# Minibinder mutations at the surface of a DUF3103 family protein

The target is a DUF3103 family protein from Gammaproteobacteria.

Target sequence: APLKTSILKKIRLKDDQEPWLLGAAEVYAVVAGVNPSRDEPVVDIVDMPYLDYDNTDYTPNQILVYWDRYRWGAVDVVMMEQDDNVNYKELSALLIEALKLGFTAGGVPEALPFLDLGGRIVKALPNSWMTNNDDYLDTFYTLEQDQVYRQYPGAAGNAVIDLEPKEIAPTRP

Starting minibinder: MKFTEEELKEFRRLLIKAYSFLGGIGIEAEIAFYKGKKFSSVLINQLKETIEELEKFLEEVEEKNNQ

Computed backbone of the complex, before any changes:
């Protein structure tokens, strides 16, 4: 079966008067949603090494979301910037454990899968992971499968994206 | 007012979306305060649009039930 994805066609970070700070840091996105068959969080981290400058349009044609990993065709996306070498595997594990507490403690019904996952990710990061001015960029709440987004702003008004669905043929013969 | 199964699924989708935006507004306000950044109205506008969509959806269901 074809892979159902959403492709990041264009992205821009707002000019905030910081002239050359992104060149030394690497931007990544934390994509979060609910497991397709269990009431558990799923977290994927997507590297965005091309984001070097503010106020610049980039056209990466990058797969942001593989929809087979998520129930109900919706995800929250938190954009972050790293100052140090971050082990994405360790970060993912930390976020999954923190999000699981929200699922267990709240008795989250299957019908409320998208309640504030992005915000819970932001709250779960210790202050040591969110250093001065460099760690949090923006959050997109409830990006949906099969939806086309044009010039769509994040919650903080910093990032703006073009995102669209794309089916990709299977990689085997 | 009665929902079909498909209408109930759509109502649930819109309601969950509104909850997500509302929760995100609170988080964004905390981030803006503690990080010394401006609070953005993007999520408020997205919530308004979702509420309008929900109202329109319910009007359509009600009209269908009255036919």
């Amino acid at each position: 079966a074809p892979l159902k994805t959403s492709i990041l066609k264009k992205i821009r970070l707002k000019d905030d008067q910081e002239p050359w700070l992104l060149g030394a840091a690497e931007v990544y996105a934390v994509v979060a949603g609910v497991n397709p068959s269990r009431d558990e969080p799923v977290v994927d981290i997507v590297d965005m090494p091309y984001l070097d400058y503010d106020n610049t349009d980039y056209t990466p044609n990058q797969i942001l979301v593989y929809w087979d990993r998520y129930r109900w065709g919706a995800v929250d996306v938190v954009m972050m910037e790293q100052d140090d070498n971050v082990n994405y595997k360790e970060l993912s594990a930390l976020l999954i454990e923190a999000l699981k507490l929200g699922f267990t403690a709240g008795g989250v019904p299957e019908a409320l899968p998208f309640l504030d996952l992005g915000g819970r990710i932001v709250k779960a990061l210790p202050n040591s992971w969110m250093t001065n001015n460099d760690d949090y960029l923006d959050t997109f709440y409830t990006l949906e499968q099969d939806q086309v987004y044009r010039q769509y702003p994040g919650a903080a008004g910093n990032a703006v994206i073009d995102l669209e669905p794309k089916e990709i043929a299977p990689t085997r013969p | 007012m009665k929902f079909t199964e498909e209408e109930l699924k759509e109502f649930r989708r819109l309601l969950i979306k509104a909850y997500s935006f509302l929760g995100g507004i609170g988080i964004e306000a905390e981030i803006a305060f503690y990080k010394g950044k401006k609070f953005s109205s993007v999520l408020i506008n997205q919530l308004k649009e979702t509420i309008e969509e929900l109202e329109k959806f319910l009007e359509e269901v009600e009209e269908k039930n009255n036919q």

Every structure and effect described here is a prediction, and none rests on a binding measurement.

## Helix 1 and the connecting loop

The mutant Y19Q/K37R is a better predicted binder than the starting design. On binder helix 1, Tyr19 lies against target Leu112 and Leu115, whereas glutamine finds no stable partner. In the loop, Arg37 hydrogen-bonds to target Gln17, which lysine does not, and binder Ser40 gains a hydrogen bond to the backbone of target Ala155. Arginine's broad hydrogen-bonding group may explain the gain, although the mutations are not tested separately. Both are carried forward as the baseline.

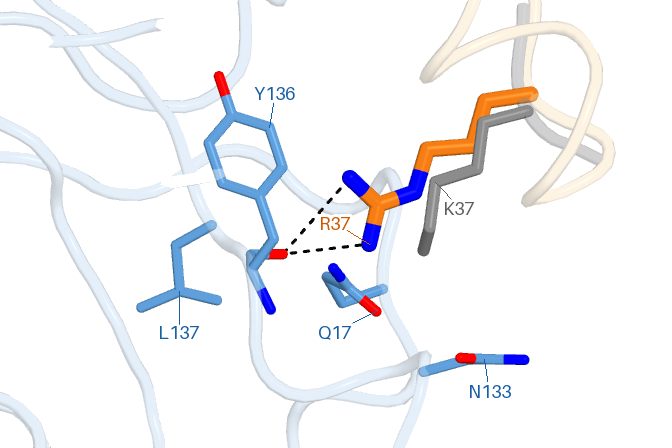
K37R near target Gln17 and Tyr136, with the old side chain gray, the new one orange and target residues blue. Each close-up shows one of several predicted models, with close polar atoms joined by dashes; the text counts only contacts that most of the models share.

F21M/I27R/I31R/R37E is strongly disfavored by the calculation. Met21 only grazes target Tyr141, against which phenylalanine packs. Arg27 forms a salt bridge with target Asp116 but leaves Lys123, Arg31 loses target Val122, and Glu37 loses target Gln17. The new ion pair apparently cannot repay the lost packing and hydrogen bonding.

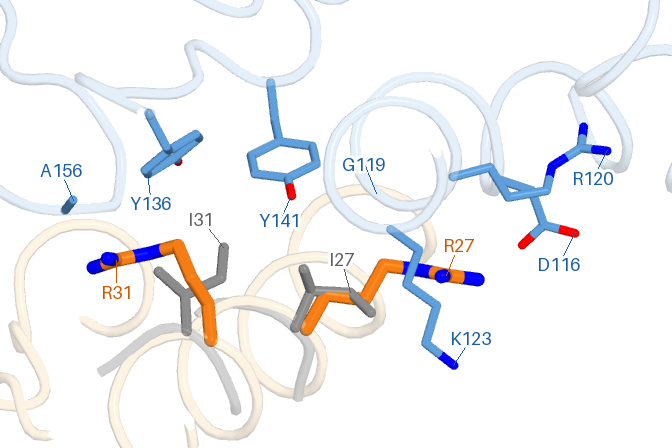
I27R and I31R near target Asp116, Lys123 and Tyr136.

## Contacts shared between the two helices

For R13Y/E28F/K35N/L43M, the predicted effect is strongly negative. No reliable binding pose emerges, so only the old contacts can guide interpretation. In the baseline, Arg13 pairs with target Glu144, Glu28 lies against target Ala155 and Ala156, Lys35 rests on target Tyr136, and Leu43 of helix 2 meets target Tyr141 and Ala155.

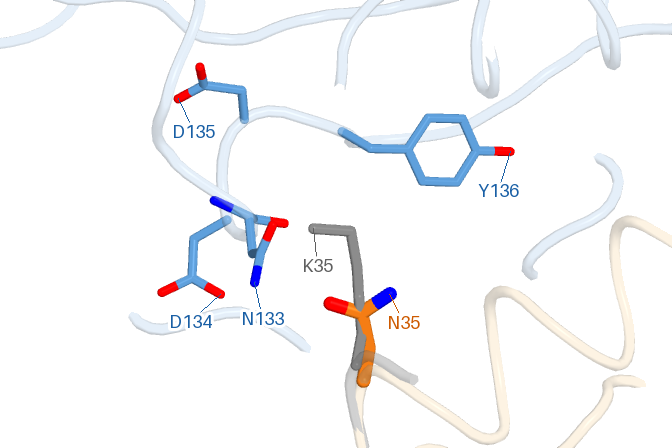
K35N, laid onto the baseline pose, near target Asp134 and Tyr136.

R13K/K17A/R37N/Q46F is a far poorer predicted binder, again without a dependable pose. It alters both binder residues that form salt bridges with target Glu144, along with Arg37. Phenylalanine also cannot reproduce the hydrogen bonds from binder Gln46 to target Tyr152 and the Pro153 backbone. The combined loss of polar anchors is a plausible cause.

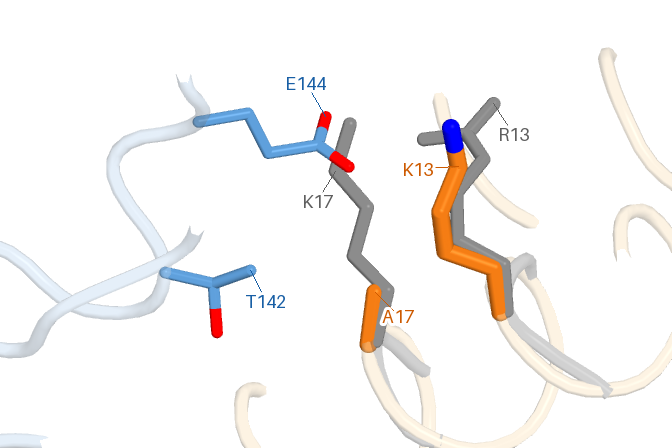
R13K and K17A, laid onto the baseline pose, near target Thr142 and Glu144.

F21Y/R37E/S40D/L43K is predicted to diminish binding sharply, and its placement is uncertain. Binder Phe21 and Leu43 both pack against target Tyr141, so a hydroxyl and a charge here may be costly to bury. The loop also trades Arg37 and Ser40, hydrogen-bonded to target Gln17 and the Ala155 backbone respectively, for acidic residues.

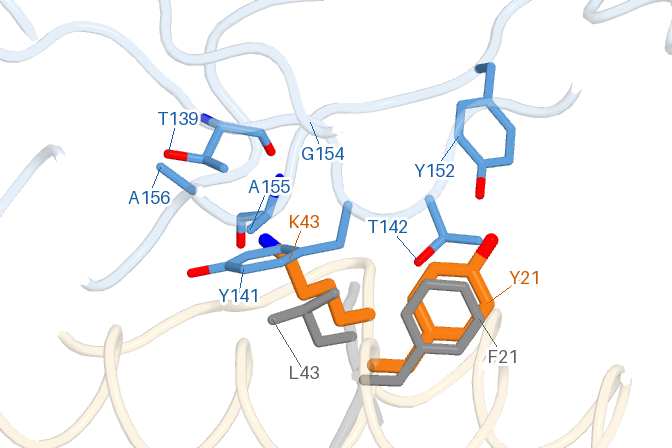
L43K and F21Y, laid onto the baseline pose, near target Tyr141 and Ala155.

By the score, R13K/I16K/K35L/Q46M is far inferior, with no trustworthy pose. Lysine puts a charge where binder Ile16 touches target Ala111 and Pro113, and methionine lacks the hydrogen-bonding amide of binder Gln46. Arg13 and Lys35 change too, so no single cause can be assigned.

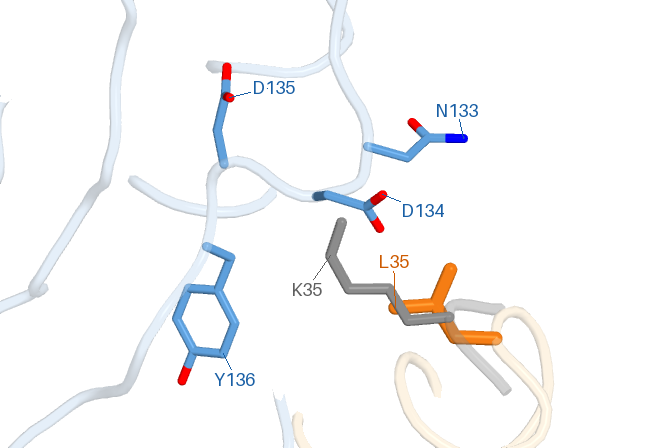
K35L, laid onto the baseline pose, near target Asp134 and Tyr136.

## The surfaces around target Tyr136 and Tyr141

The calculation strongly disfavors L8R/R37I. Ile37 merely brushes target Gln17, and binder Ser40 loses its backbone hydrogen bond, although binder Glu28 gains hydrogen bonds to target Tyr136 and Tyr141. The result suggests that Arg37 matters. However, position 8 has no steady target contact in either form, and a charge there could disturb the binder's own fold.

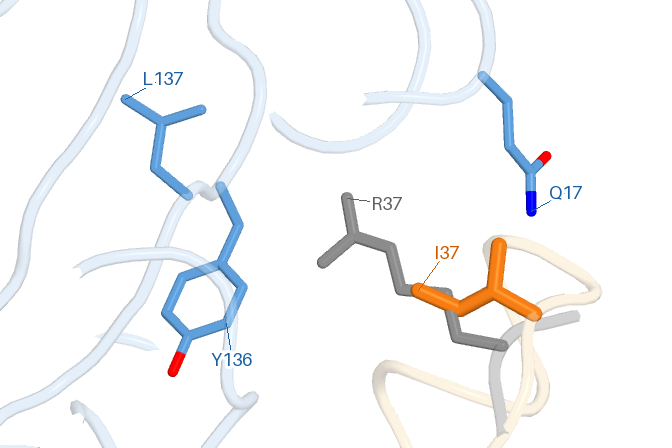
R37I near target Gln17, Tyr136 and Leu137.

S20P/L43V has a large negative predicted effect. Pro20 packs against target Tyr141 but forfeits serine's hydrogen bond to target Thr142, and proline may also distort helix 1. The shorter Val43 no longer reaches target Tyr141, though it keeps target Ala155 and gains a backbone hydrogen bond to it.

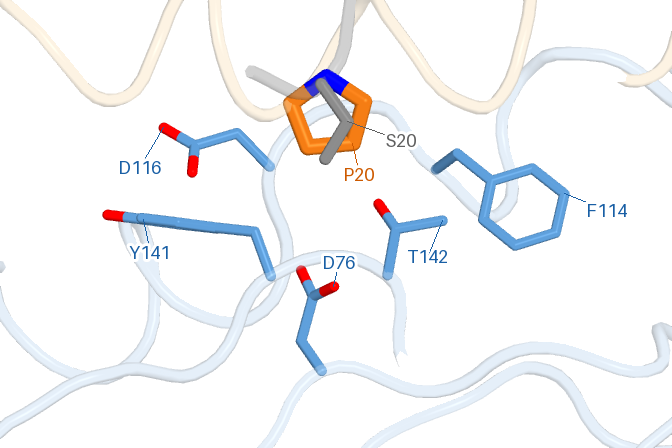
S20P near target Tyr141 and Thr142.

I31L/K64R leaves predicted binding essentially unchanged. Leu31 keeps isoleucine's contacts with target Val122 and Tyr136 and adds Met130, while position 64 stays off the interface. Binder Glu28 gains a hydrogen bond as Ser40 loses one. The hydrophobic patch seems to accept either isomer, and the baseline is retained.

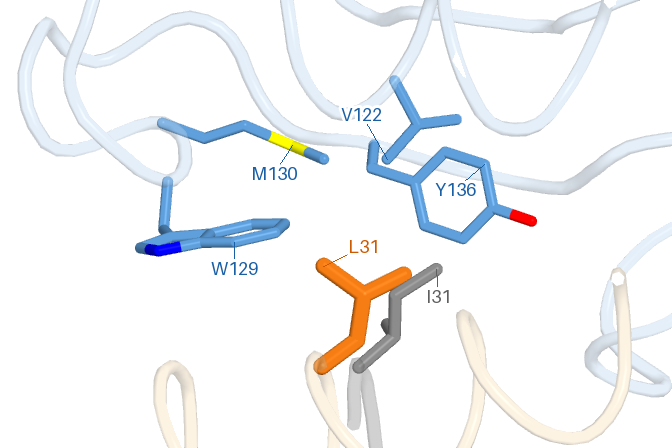
I31L among target Val122, Met130 and Tyr136.

R13Y/K35D is a much poorer predicted binder, and no credible pose is found. Tyr13 cannot form arginine's salt bridge with target Glu144. Asp35 replaces the lysine resting on target Tyr136 and may be repelled by target Asp134 and Asp135 nearby.

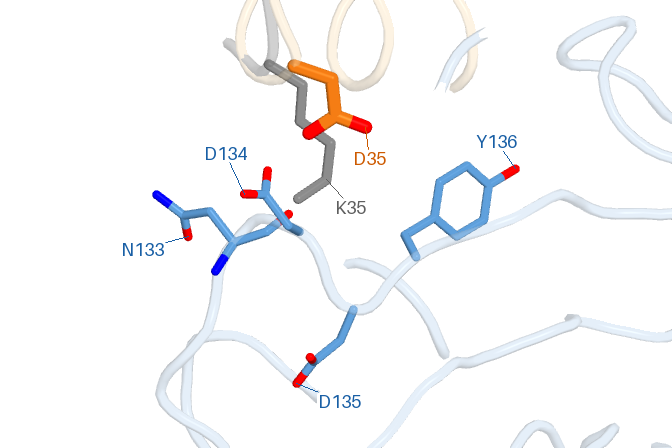
K35D, laid onto the baseline pose, near target Asp134, Asp135 and Tyr136.

## Helix 2 and the far end of helix 1

G24F/S40L/V42Q/Q46W is far inferior by the score and cannot be placed with confidence. Every mutation adds bulk: at binder Gly24, which skims target Tyr141, and at Ser40, Val42 and Gln46, which line the target stretch from Tyr152 to Ala156. Crowding is a reasonable inference.

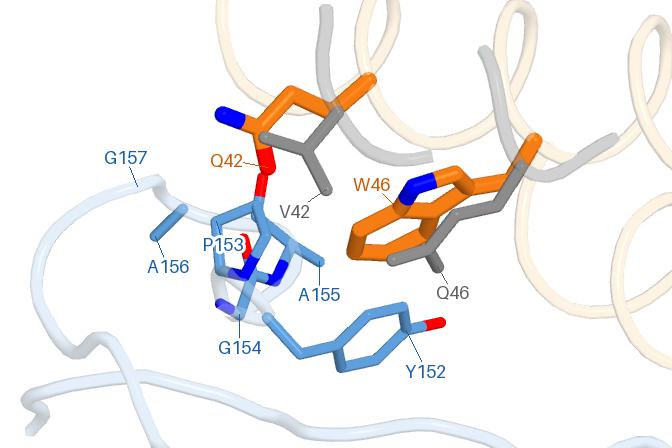
Q46W and V42Q near target Tyr152, Pro153 and Ala155.

I31L/K35H/Q46R/E52K is predicted to boost binding. Leu31 again adds target Met130, and His35 packs against target Asn127 and Met130 in place of lysine's contact with Tyr136. Binder Arg37 now rests on that tyrosine. Arg46 preserves glutamine's hydrogen bonds to target Tyr152 and the Pro153 backbone, while position 52 has no stable partner. Because I31L made little difference alongside K64R, the gain probably involves the other mutations, though none is isolated. This mutant becomes the baseline.

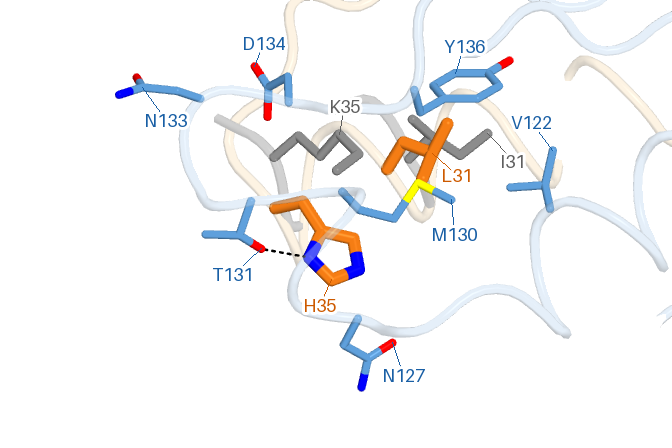
K35H and I31L near target Val122, Asn127, Met130 and Tyr136.

The predicted effect of I16L/L31R is negative. Leu16 gains packing on target Leu112 and Leu115, where isoleucine has no steady contact in this baseline. Arg31, however, gives up target Val122 and Met130, and binder Arg37 loses its hold on target Tyr136. As in the earlier mutant with Arg31, a charged side chain seems ill suited to this patch.

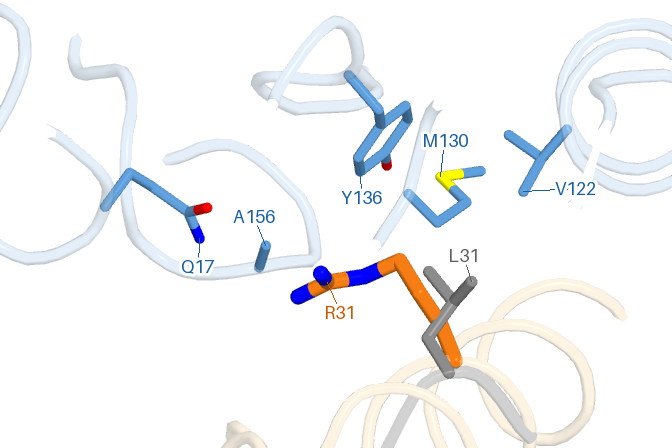
L31R near target Val122, Met130 and Tyr136.

I27T/K64R is neither favored nor disfavored by the calculation. Thr27 keeps target Gly119 and Val122 and loses only Lys123, while Arg64 remains off the interface. A smaller branched side chain apparently suffices at position 27. Neither mutation is kept.

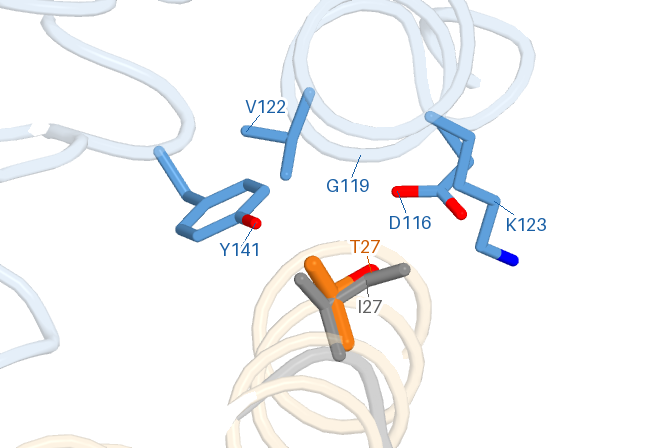
I27T near target Gly119, Val122 and Lys123.

## Polar anchors and neighboring packing sites

K17N/E28V/E30Y/R46I is predicted to diminish binding greatly, leaving no reliable pose. It removes the charges that pair binder Lys17 with target Glu144 and binder Glu30 with target Lys123. Val28 and Ile46 also lack the polar groups that hydrogen-bond to target Tyr136 and Tyr152, respectively.

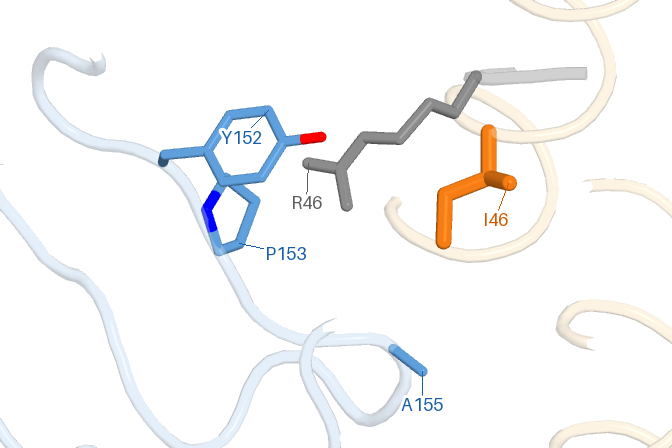
R46I, laid onto the baseline pose, near target Tyr152 and Pro153.

G24R/E30Q/L31M/V42A is heavily disfavored by the calculation, and its binding mode is unresolved. Arginine, like phenylalanine before it, may not fit at binder position 24 beside target Tyr141. Gln30 cannot form the salt bridge to target Lys123, Met31 alters the side chain facing target Val122, and Ala42 offers less surface to target Pro153 and Ala155.

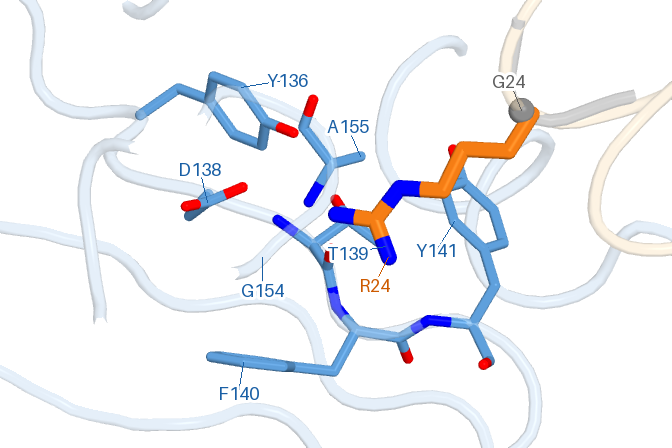
G24R, laid onto the baseline pose, near target Tyr136 and Tyr141.

R13M/F21W/L31F/L43I is a far poorer predicted binder. Met13 touches target Ala74 and Glu144 but makes no salt bridge. Phe31 exchanges target Met130 for Asn133, and binder His35 loses its packing on target Asn127 and Met130. Trp21 and Ile43 keep their predecessors' partners, so the contacts point toward positions 13 and 31 without excluding the others.

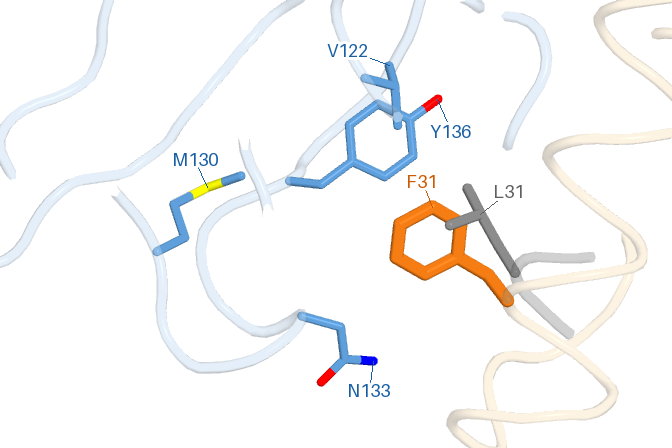
L31F near target Val122, Met130, Asn133 and Tyr136.

## The interface as a whole

The best design carries Y19Q/I31L/K35H/K37R/Q46R/E52K. It is a far better predicted binder than the starting design, and its interface is modelled with confidence.

Final sequence: MKFTEEELKEFRRLLIKAQSFLGGIGIEAELAFYHGRKFSSVLINRLKETIKELEKFLEEVEEKNNQ

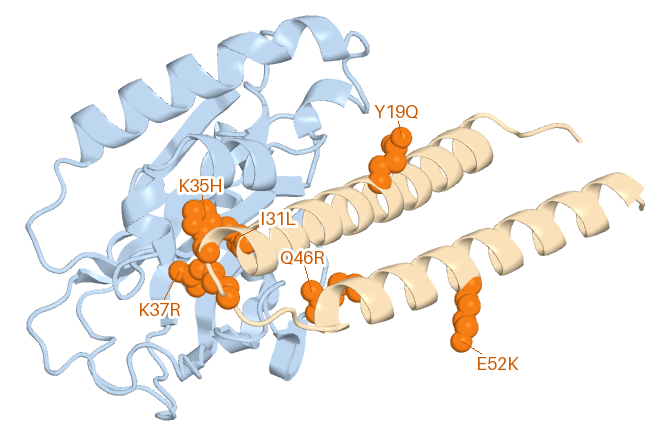
The final complex, with the target pale blue, the binder pale orange and side chains that differ from the start shown as orange spheres.

The predictions favor a binder that combines close packing with matched polar anchors, although the mutations were always tested in groups. For packing, they favor binder Phe21 and Leu43 against target Tyr141, Val42 against target Pro153 and Ala155, and leucine or isoleucine at position 31 against target Val122 and Tyr136. Position 27 accepts isoleucine or threonine, and His35 extends the contact to target Asn127 and Met130.

Among polar contacts, they favor binder Arg13 and Lys17 opposite target Glu144, Glu30 opposite target Lys123, Ser20 at target Thr142 and Glu28 at target Tyr136. Position 46 suits arginine or glutamine, which hydrogen-bond to target Tyr152 and the Pro153 backbone. Binder Arg37 ties the loop to target Gln17, Asp134 and the backbones of Met130 and Tyr136.

The predictions argue against removing these anchors, placing charges at binder positions 31 or 43, introducing acidic residues at 35 or 37, putting proline at 20, or enlarging Gly24.